# A minibinder against a phosphoglycerate mutase family protein

The surface covered by the binder was a patch of helices and neighboring loops, with aromatic, aliphatic and charged side chains, on a phosphoglycerate mutase family protein from Thermodesulfobacteriales.

Target sequence: MRSSKPLVLLLLRHEETENPRGILYGQTDVPLSPVGRKKTEELVEKLSRFQIKAVYGSDLSRSSYGAKLLAERSGVPLTLTPLLREIDFGKWTGLTFKELLKIPEFRERLEHPEKIKPPGGESLKDLSERALRVVSEIKYHFPEGLVVIFSHGGLNRVLIARLLDIPLNRFFALEQRPGAINLLVFFPDSPPLLALFNAPPEIDLRPYLEYYGI

Starting binder, 64 residues: MKFKSIEEKAEIIYDNRPDALEDLGISLDDLEEVLEVMKEEGETDEEQVRRAERYIRRARQLPF

The predicted pose of the binder on its target:
Amino acid sequence: MRSSKPLVLLLLRHEETENPRGILYGQTDVPLSPVGRKKTEELVEKLSRFQIKAVYGSDLSRSSYGAKLLAERSGVPLTLTPLLREIDFGKWTGLTFKELLKIPEFRERLEHPEKIKPPGGESLKDLSERALRVVSEIKYHFPEGLVVIFSHGGLNRVLIARLLDIPLNRFFALEQRPGAINLLVFFPDSPPLLALFNAPPEIDLRPYLEYYGI
Amino acid sequence: MKFKSIEEKAEIIYDNRPDALEDLGISLDDLEEVLEVMKEEGETDEEQVRRAERYIRRARQLPF
């Protein structure tokens, strides 16, 4: 029998973006596509039916859009922070795939993502450390209940890897499709559980959240 | 004769395609198509093909 209520984190990747030039956008503020906005609004309506303690989000518009809507609709605190941004690709930011194909270090990073830092950017370790700082802040302020985090594919991958002791060289093993939903559960004195991974935004969350008292 | 990288073959194929492709640049879909052409033309070093497929699959996970 569980004797304490857990902290439950819904960790979300934003929906489809508008990127007609096909650039590597990282921390460039590329917005959601019209389809991505509609899907985000549908997800927010579903999430607003649960008792939420707080909403956290990246300050980049593609993630903050849903975070703002959910916090407003639920009447709960909102924290937007650059700590939840996607990885900083440094000098590779804004280059098209064609331009990036000519860079040997970019190609090598596809093989060894944990060993190659984009010039002027962040390593996977750097990304994971700032992601963990946000989780620590959340755990300090919200010892139990549901907190929703709107972030990005790269951040979600490294955060999940660190929480489950998965080596960062397995970064690409952790898929995060647009609109992906992840559910992390924190009990006192126990390692966190990953109760839902890379679920589509259309999933019925009720049985998963109700199991943990949400 | 040196083997061209998949990136170099994409450039060659892209540059020789009809006019619509000049406006699009080289995408991951273009690279996947190049890989299929290489397979059809008998450029089928199995290790190179698997590496290219992994390369494309991993590149698709980046924020483009």

All structures and outcomes here came from computation, and no affinity was measured. Each variant carried swaps in the binder and was compared with the template, the best design up to that point. The first template was the starting sequence, which the calculation could not place reliably on the target.

## E7D/Y55R

E7D/Y55R scored below the template. It shortened an acidic side chain in the binder's first helix and replaced an aromatic ring in the third with a positive charge. Neither design had a dependable placement, so contacts could not explain the drop.

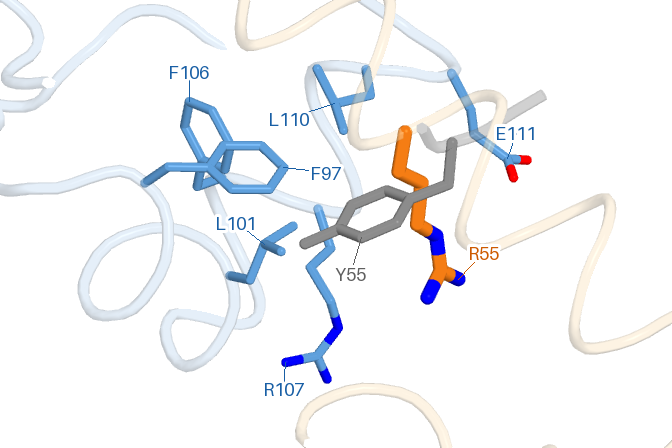
Y55R near target F97, L101, F106, R107, L110 and E111, with the old side chain in gray, the new one in orange and target residues in blue. These views use one predicted model apiece and draw its polar contacts as dashes; the discussion ignores those that don't recur across predictions.

## E7W/L62V

The calculation disfavored E7W/L62V. A bulky ring replaced the first-helix glutamate, and a leucine in the binder's C-terminal tail became smaller. The binding mode remained unresolved.

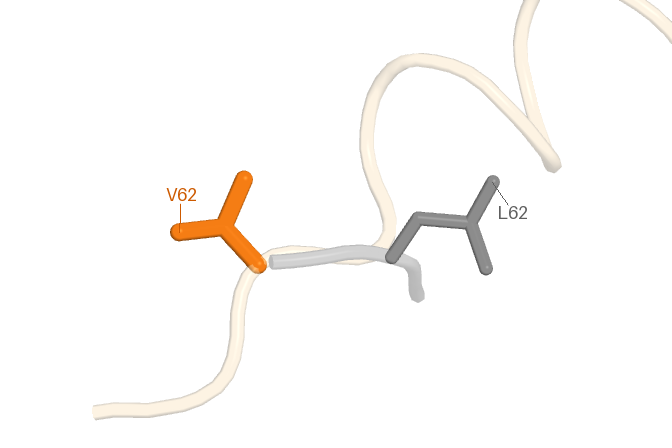
L62V, with the old binder laid onto the new pose and no target residue close enough to draw.

## L31M/L62R

L31M/L62R ranked lower than the template. The second helix stayed hydrophobic at position 31 while the tail gained a charge, and again there was no trustworthy interface to interpret.

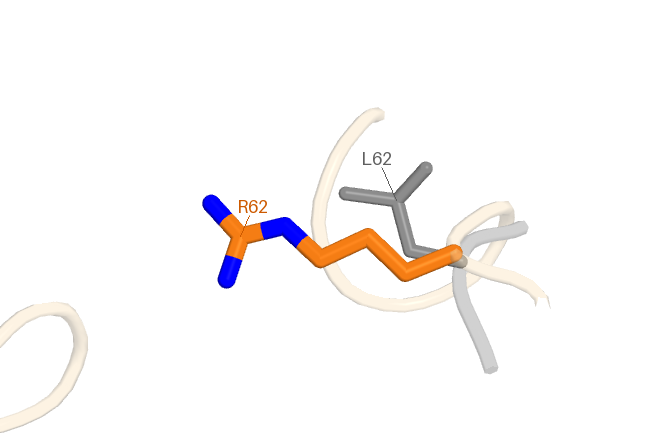
L62R, shown by overlaying the old binder on the new pose, with no target residue in range.

## Y55F/F64N

The predicted effect of Y55F/F64N was negative. The binder lost a hydroxyl in its third helix and traded its terminal ring for a small amide. With the placement still uncertain, neither swap could be blamed.

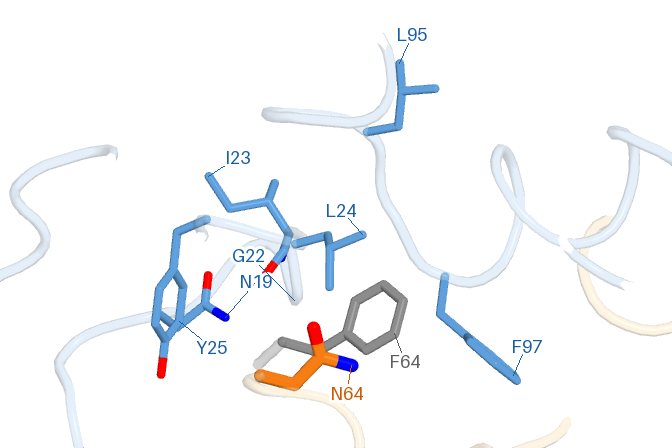
F64N beside target N19, G22, I23, L24, Y25, L95 and F97.

## E7R/D19E

E7R/D19E scored far above the template and replaced it. The binder now had a credible position on the target, yet neither R7 nor E19, both in its first helix, touched the target consistently. The charge reversal or the longer acidic side chain may have helped the binder's own fold, but the contacts did not explain the gain.

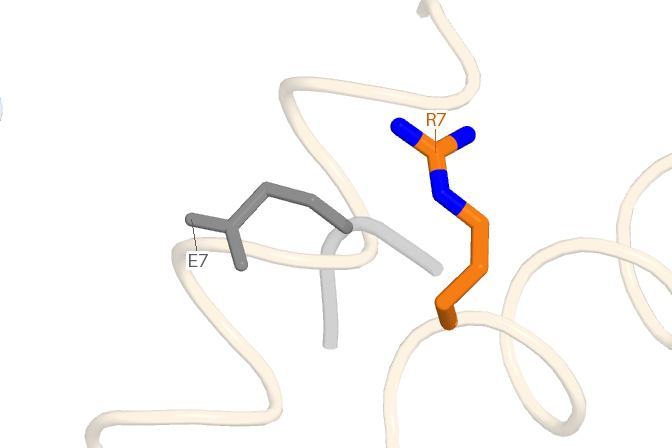
E7R, with the old binder superposed on the new pose and no target residue near enough to show.

## E33R/L62E

E33R/L62E was strongly disfavored. Binder E33, in the second helix, had rested against target K98, and binder L62 against target F106 and F172. The variant no longer docked convincingly. A positive charge beside a lysine and a carboxylate between aromatic rings were both plausible causes.

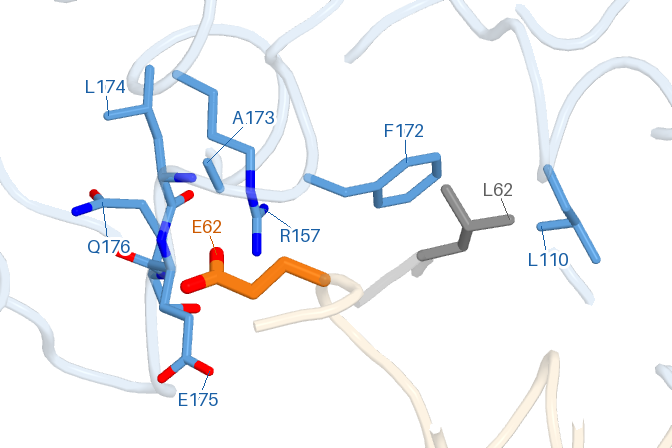
L62E, laid onto the earlier design's pose, near target L110, R157, F172, A173, L174, E175 and Q176.

## V34S/R54W

V34S/R54W ranked far lower. In the template, second-helix V34 lay against target F97 and L101, and third-helix R54 formed a salt bridge with target E111. Serine offered less nonpolar surface and tryptophan no charge, so either could have contributed to the loss of a reliable placement.

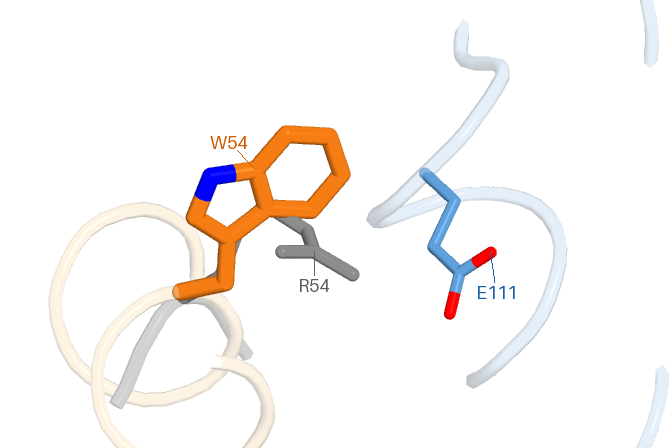
R54W next to target E111.

## E22R

The calculation strongly favored E22R, which became the template. Position 22, in the first helix, made no lasting target contact with either side chain, but the interface shifted around it. Binder L24 and I26 gained contact with target F97, and binder D30 with target K98. Meanwhile, binder E33, V34 and V37 lost their packing against target K98, F97 and L101, respectively. The benefit therefore appeared indirect, perhaps through a change in how the helices sat together.

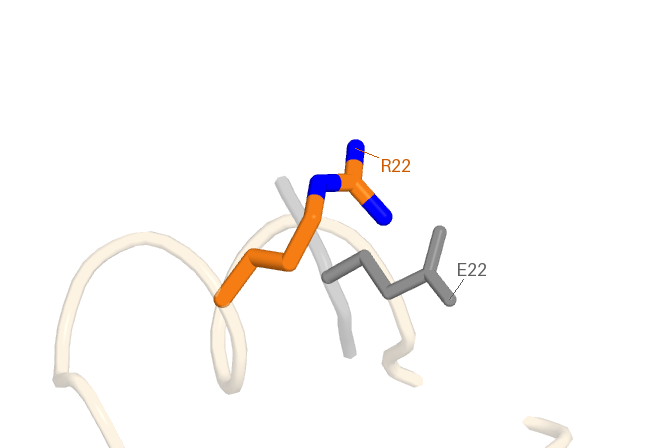
E22R, with the old binder laid onto the new pose and no target residue within drawing distance.

## I12Y/P18A

I12Y/P18A was predicted to be helpful and was carried forward. Both first-helix positions stayed out of regular contact with the target, while binder I26 gained contact with target K98. Alanine generally suits a helix better than proline, but the two swaps were not tested separately.

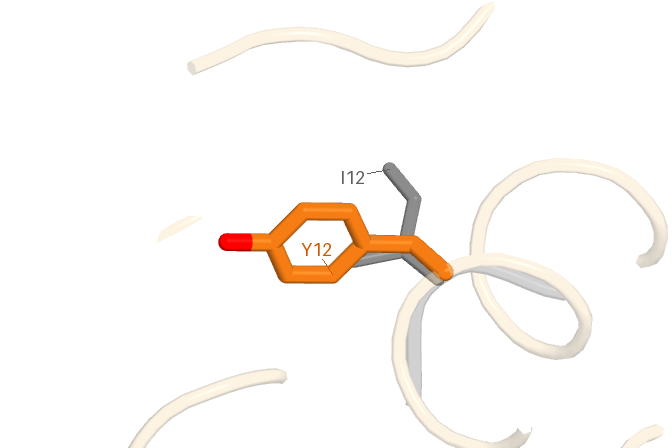
I12Y, with no target residue close enough to appear.

## Y55H

Y55H scored below the template. Binder Y55 had nestled among target L101, R107, L110 and E111, hydrogen bonding to E111. Histidine kept that bond and the other neighbors but no longer reached L101. New contacts from binder V34, V37 and A59 to target K102, R107 and F106, respectively, did not compensate. The smaller, more polar ring probably filled this site less well.

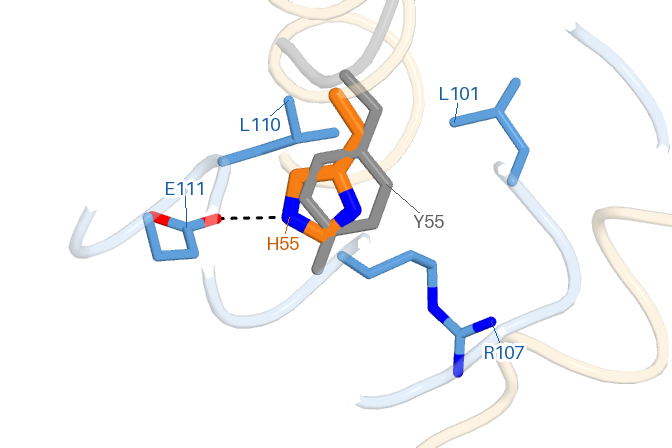
Y55H among target L101, R107, L110 and E111.

## L24K

The binder swap L24K was predicted to be harmful. Lysine still touched target F97 from the first helix, as leucine had. Binder A59 gained contact with target L110, while binder Y55 lost target L101. A branched hydrophobic side chain likely suited the phenyl ring better than a flexible, charged one.

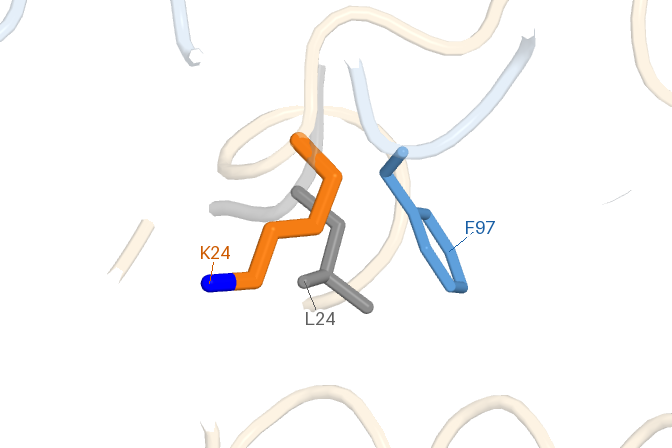
Binder L24K beside target F97.

## V34I/P63M

V34I/P63M ranked about level with the template, which was retained. Binder I34 kept valine's contact with target L101 and added K102. In the tail, P63 had fitted against target L24, Y25, E86 and F89, with a backbone hydrogen bond to Y25. Methionine kept a hydrogen bond to Y25 but leaned on target F97 instead.

Binder Q61 gained a hydrogen bond to target E175, and binder F64 reached target R13 and P178. Binder E33 lost its contacts with target K98 and K102, and binder Y55 lost target L101. These gains and losses may have cancelled.

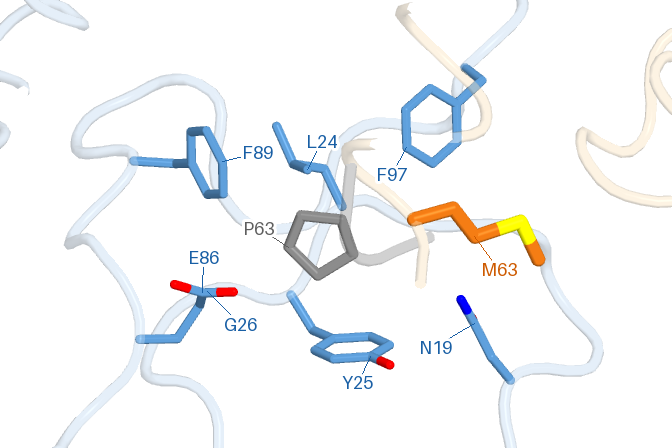
P63M near target N19, L24, Y25, G26, E86, F89 and F97.

## M38L/L62K

The predicted effect of M38L/L62K was strongly negative. Second-helix M38 had lain along target R107, and binder L62 against target F106 and F172. As with the earlier glutamate at position 62, a charged replacement coincided with the loss of a well-defined complex. This suggested a need for a hydrophobic residue there, although both variants carried a second swap.

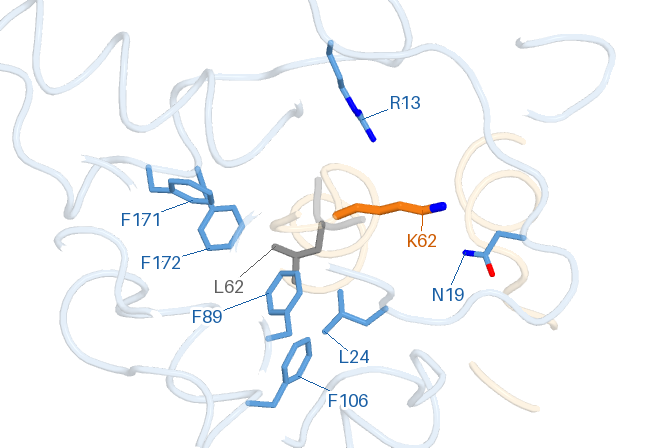
L62K with target R13, N19, L24, F89, F106, F171 and F172.

## D30H/A59N

D30H/A59N scored far below the template. In the second helix, histidine still touched target K98, but a hydrogen bond replaced the aspartate's salt bridge. In the third, N59 kept alanine's contact with target F97 and added F106, putting a polar amide against aromatic rings.

Binder E33 also lost its salt bridge to K98, and binder Q61 its side-chain hydrogen bond and packing with target R157, though binder V34 gained target K102. Weaker charge pairing and a poorly accommodated amide could each have contributed.

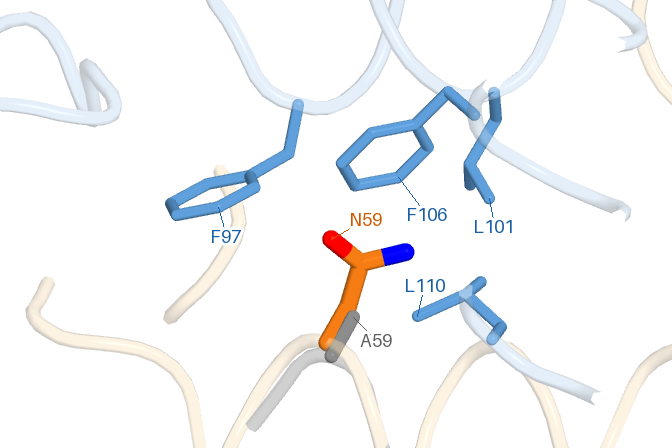
A59N among target F97, L101, F106 and L110.

## A59I/P63Y

A59I/P63Y was disfavored by the calculation. Binder I59 reached target L101 and F106 as well as F97, and binder V34 gained target K102. However, Y63 gave up proline's contacts, including the backbone bond to target Y25, and lay against target N19 and F97. Binder F64 lost its hydrogen bond to N19 and its contact with target I23, and binder E33 lost its salt bridge to target K98. The added bulk may have displaced the tail, but neither swap was isolated.

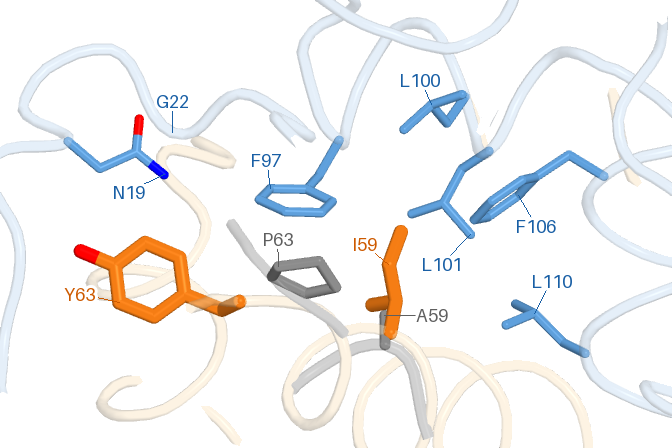
P63Y and A59I near target N19, G22, F97, L100, L101, F106 and L110.

## R51E/R58E

R51E/R58E ranked far lower, and its placement became unreliable. Binder R51 had sat near the like charge of target R107, so glutamate there might have relieved repulsion. Binder R58, also in the third helix, had formed a salt bridge with target E111, hydrogen bonded to the backbone of target L110, and lain against L110 and F172. Reversing that charge beside E111 was the likelier cause, though this remained an inference.

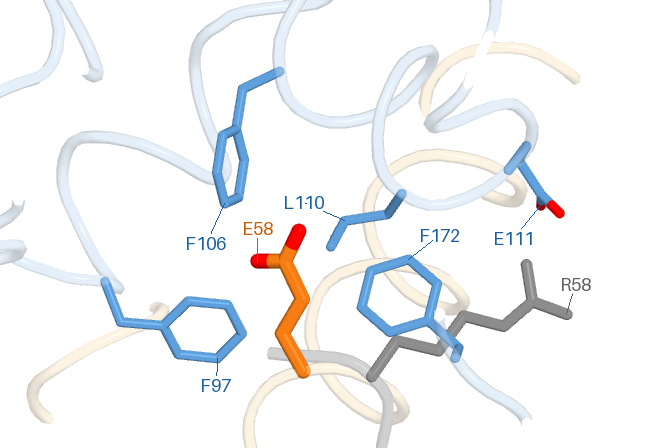
R58E, overlaid on the earlier design's pose, with target F97, F106, L110, E111 and F172.

## Y55V

Y55V was predicted to be harmful. Valine touched only target L110, giving up tyrosine's contacts with L101 and R107 and its hydrogen bond to E111. Binder R58 gained a bond to the E111 backbone and binder L62 reached L110, but binder E33 and V37 lost contacts with the target's lysines. Together with Y55H, this suggested that the site preferred tyrosine's size and reach.

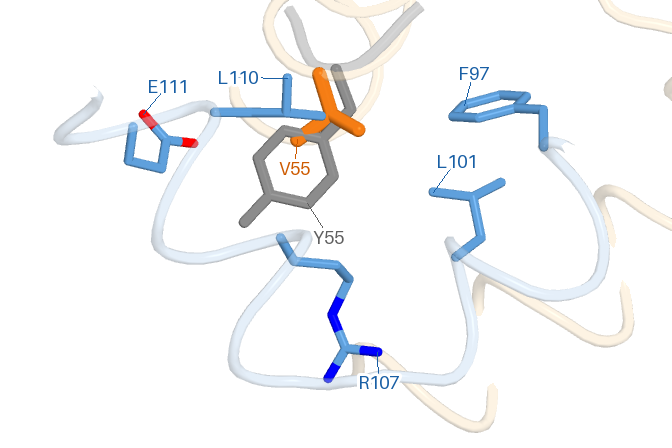
Y55V near target F97, L101, R107, L110 and E111.

## The final design

The best design carried E7R/I12Y/P18A/D19E/E22R. It ranked far above the start and had a confidently predicted interface.

Final binder: MKFKSIREKAEYIYDNRAEALRDLGISLDDLEEVLEVMKEEGETDEEQVRRAERYIRRARQLPF

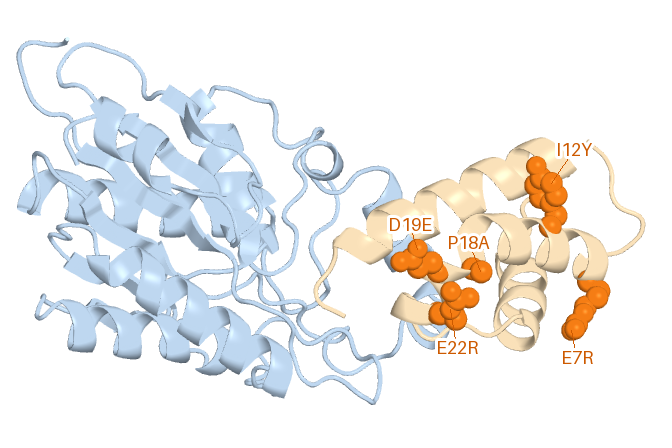
The whole final complex, with the target in pale blue, the binder in pale orange and side chains that differ from the start as orange spheres.

## What the predictions favor against this target

The predictions favor hydrophobic coverage of the target's nonpolar patch. Binder L24, I26, A59 and F64 met target F97, binder V34 met L101, and binder L62 met F106 and F172. Tyrosine at binder position 55 spanned target L101, R107, L110 and E111, and was preferred to histidine or valine.

Around that patch, they favor complementary charges: acidic binder D30 and E33 facing target K98 and K102, and basic binder R54 and R58 facing target E111. In the tail region, binder Q61 hydrogen bonded to target R157 and F172, while binder P63 and F64 engaged the loop from target N19 to Y25.

The predictions argue against lysine at binder position 24 and smaller residues at 55. Less certainly, because those swaps came in pairs, they discourage charge at 62, polar residues at 34 or 59, combined bulk at 59 and 63, and removal of the salt bridges. Every retained swap lay in the first helix without persistent target contact, so positions outside the interface also deserve attention.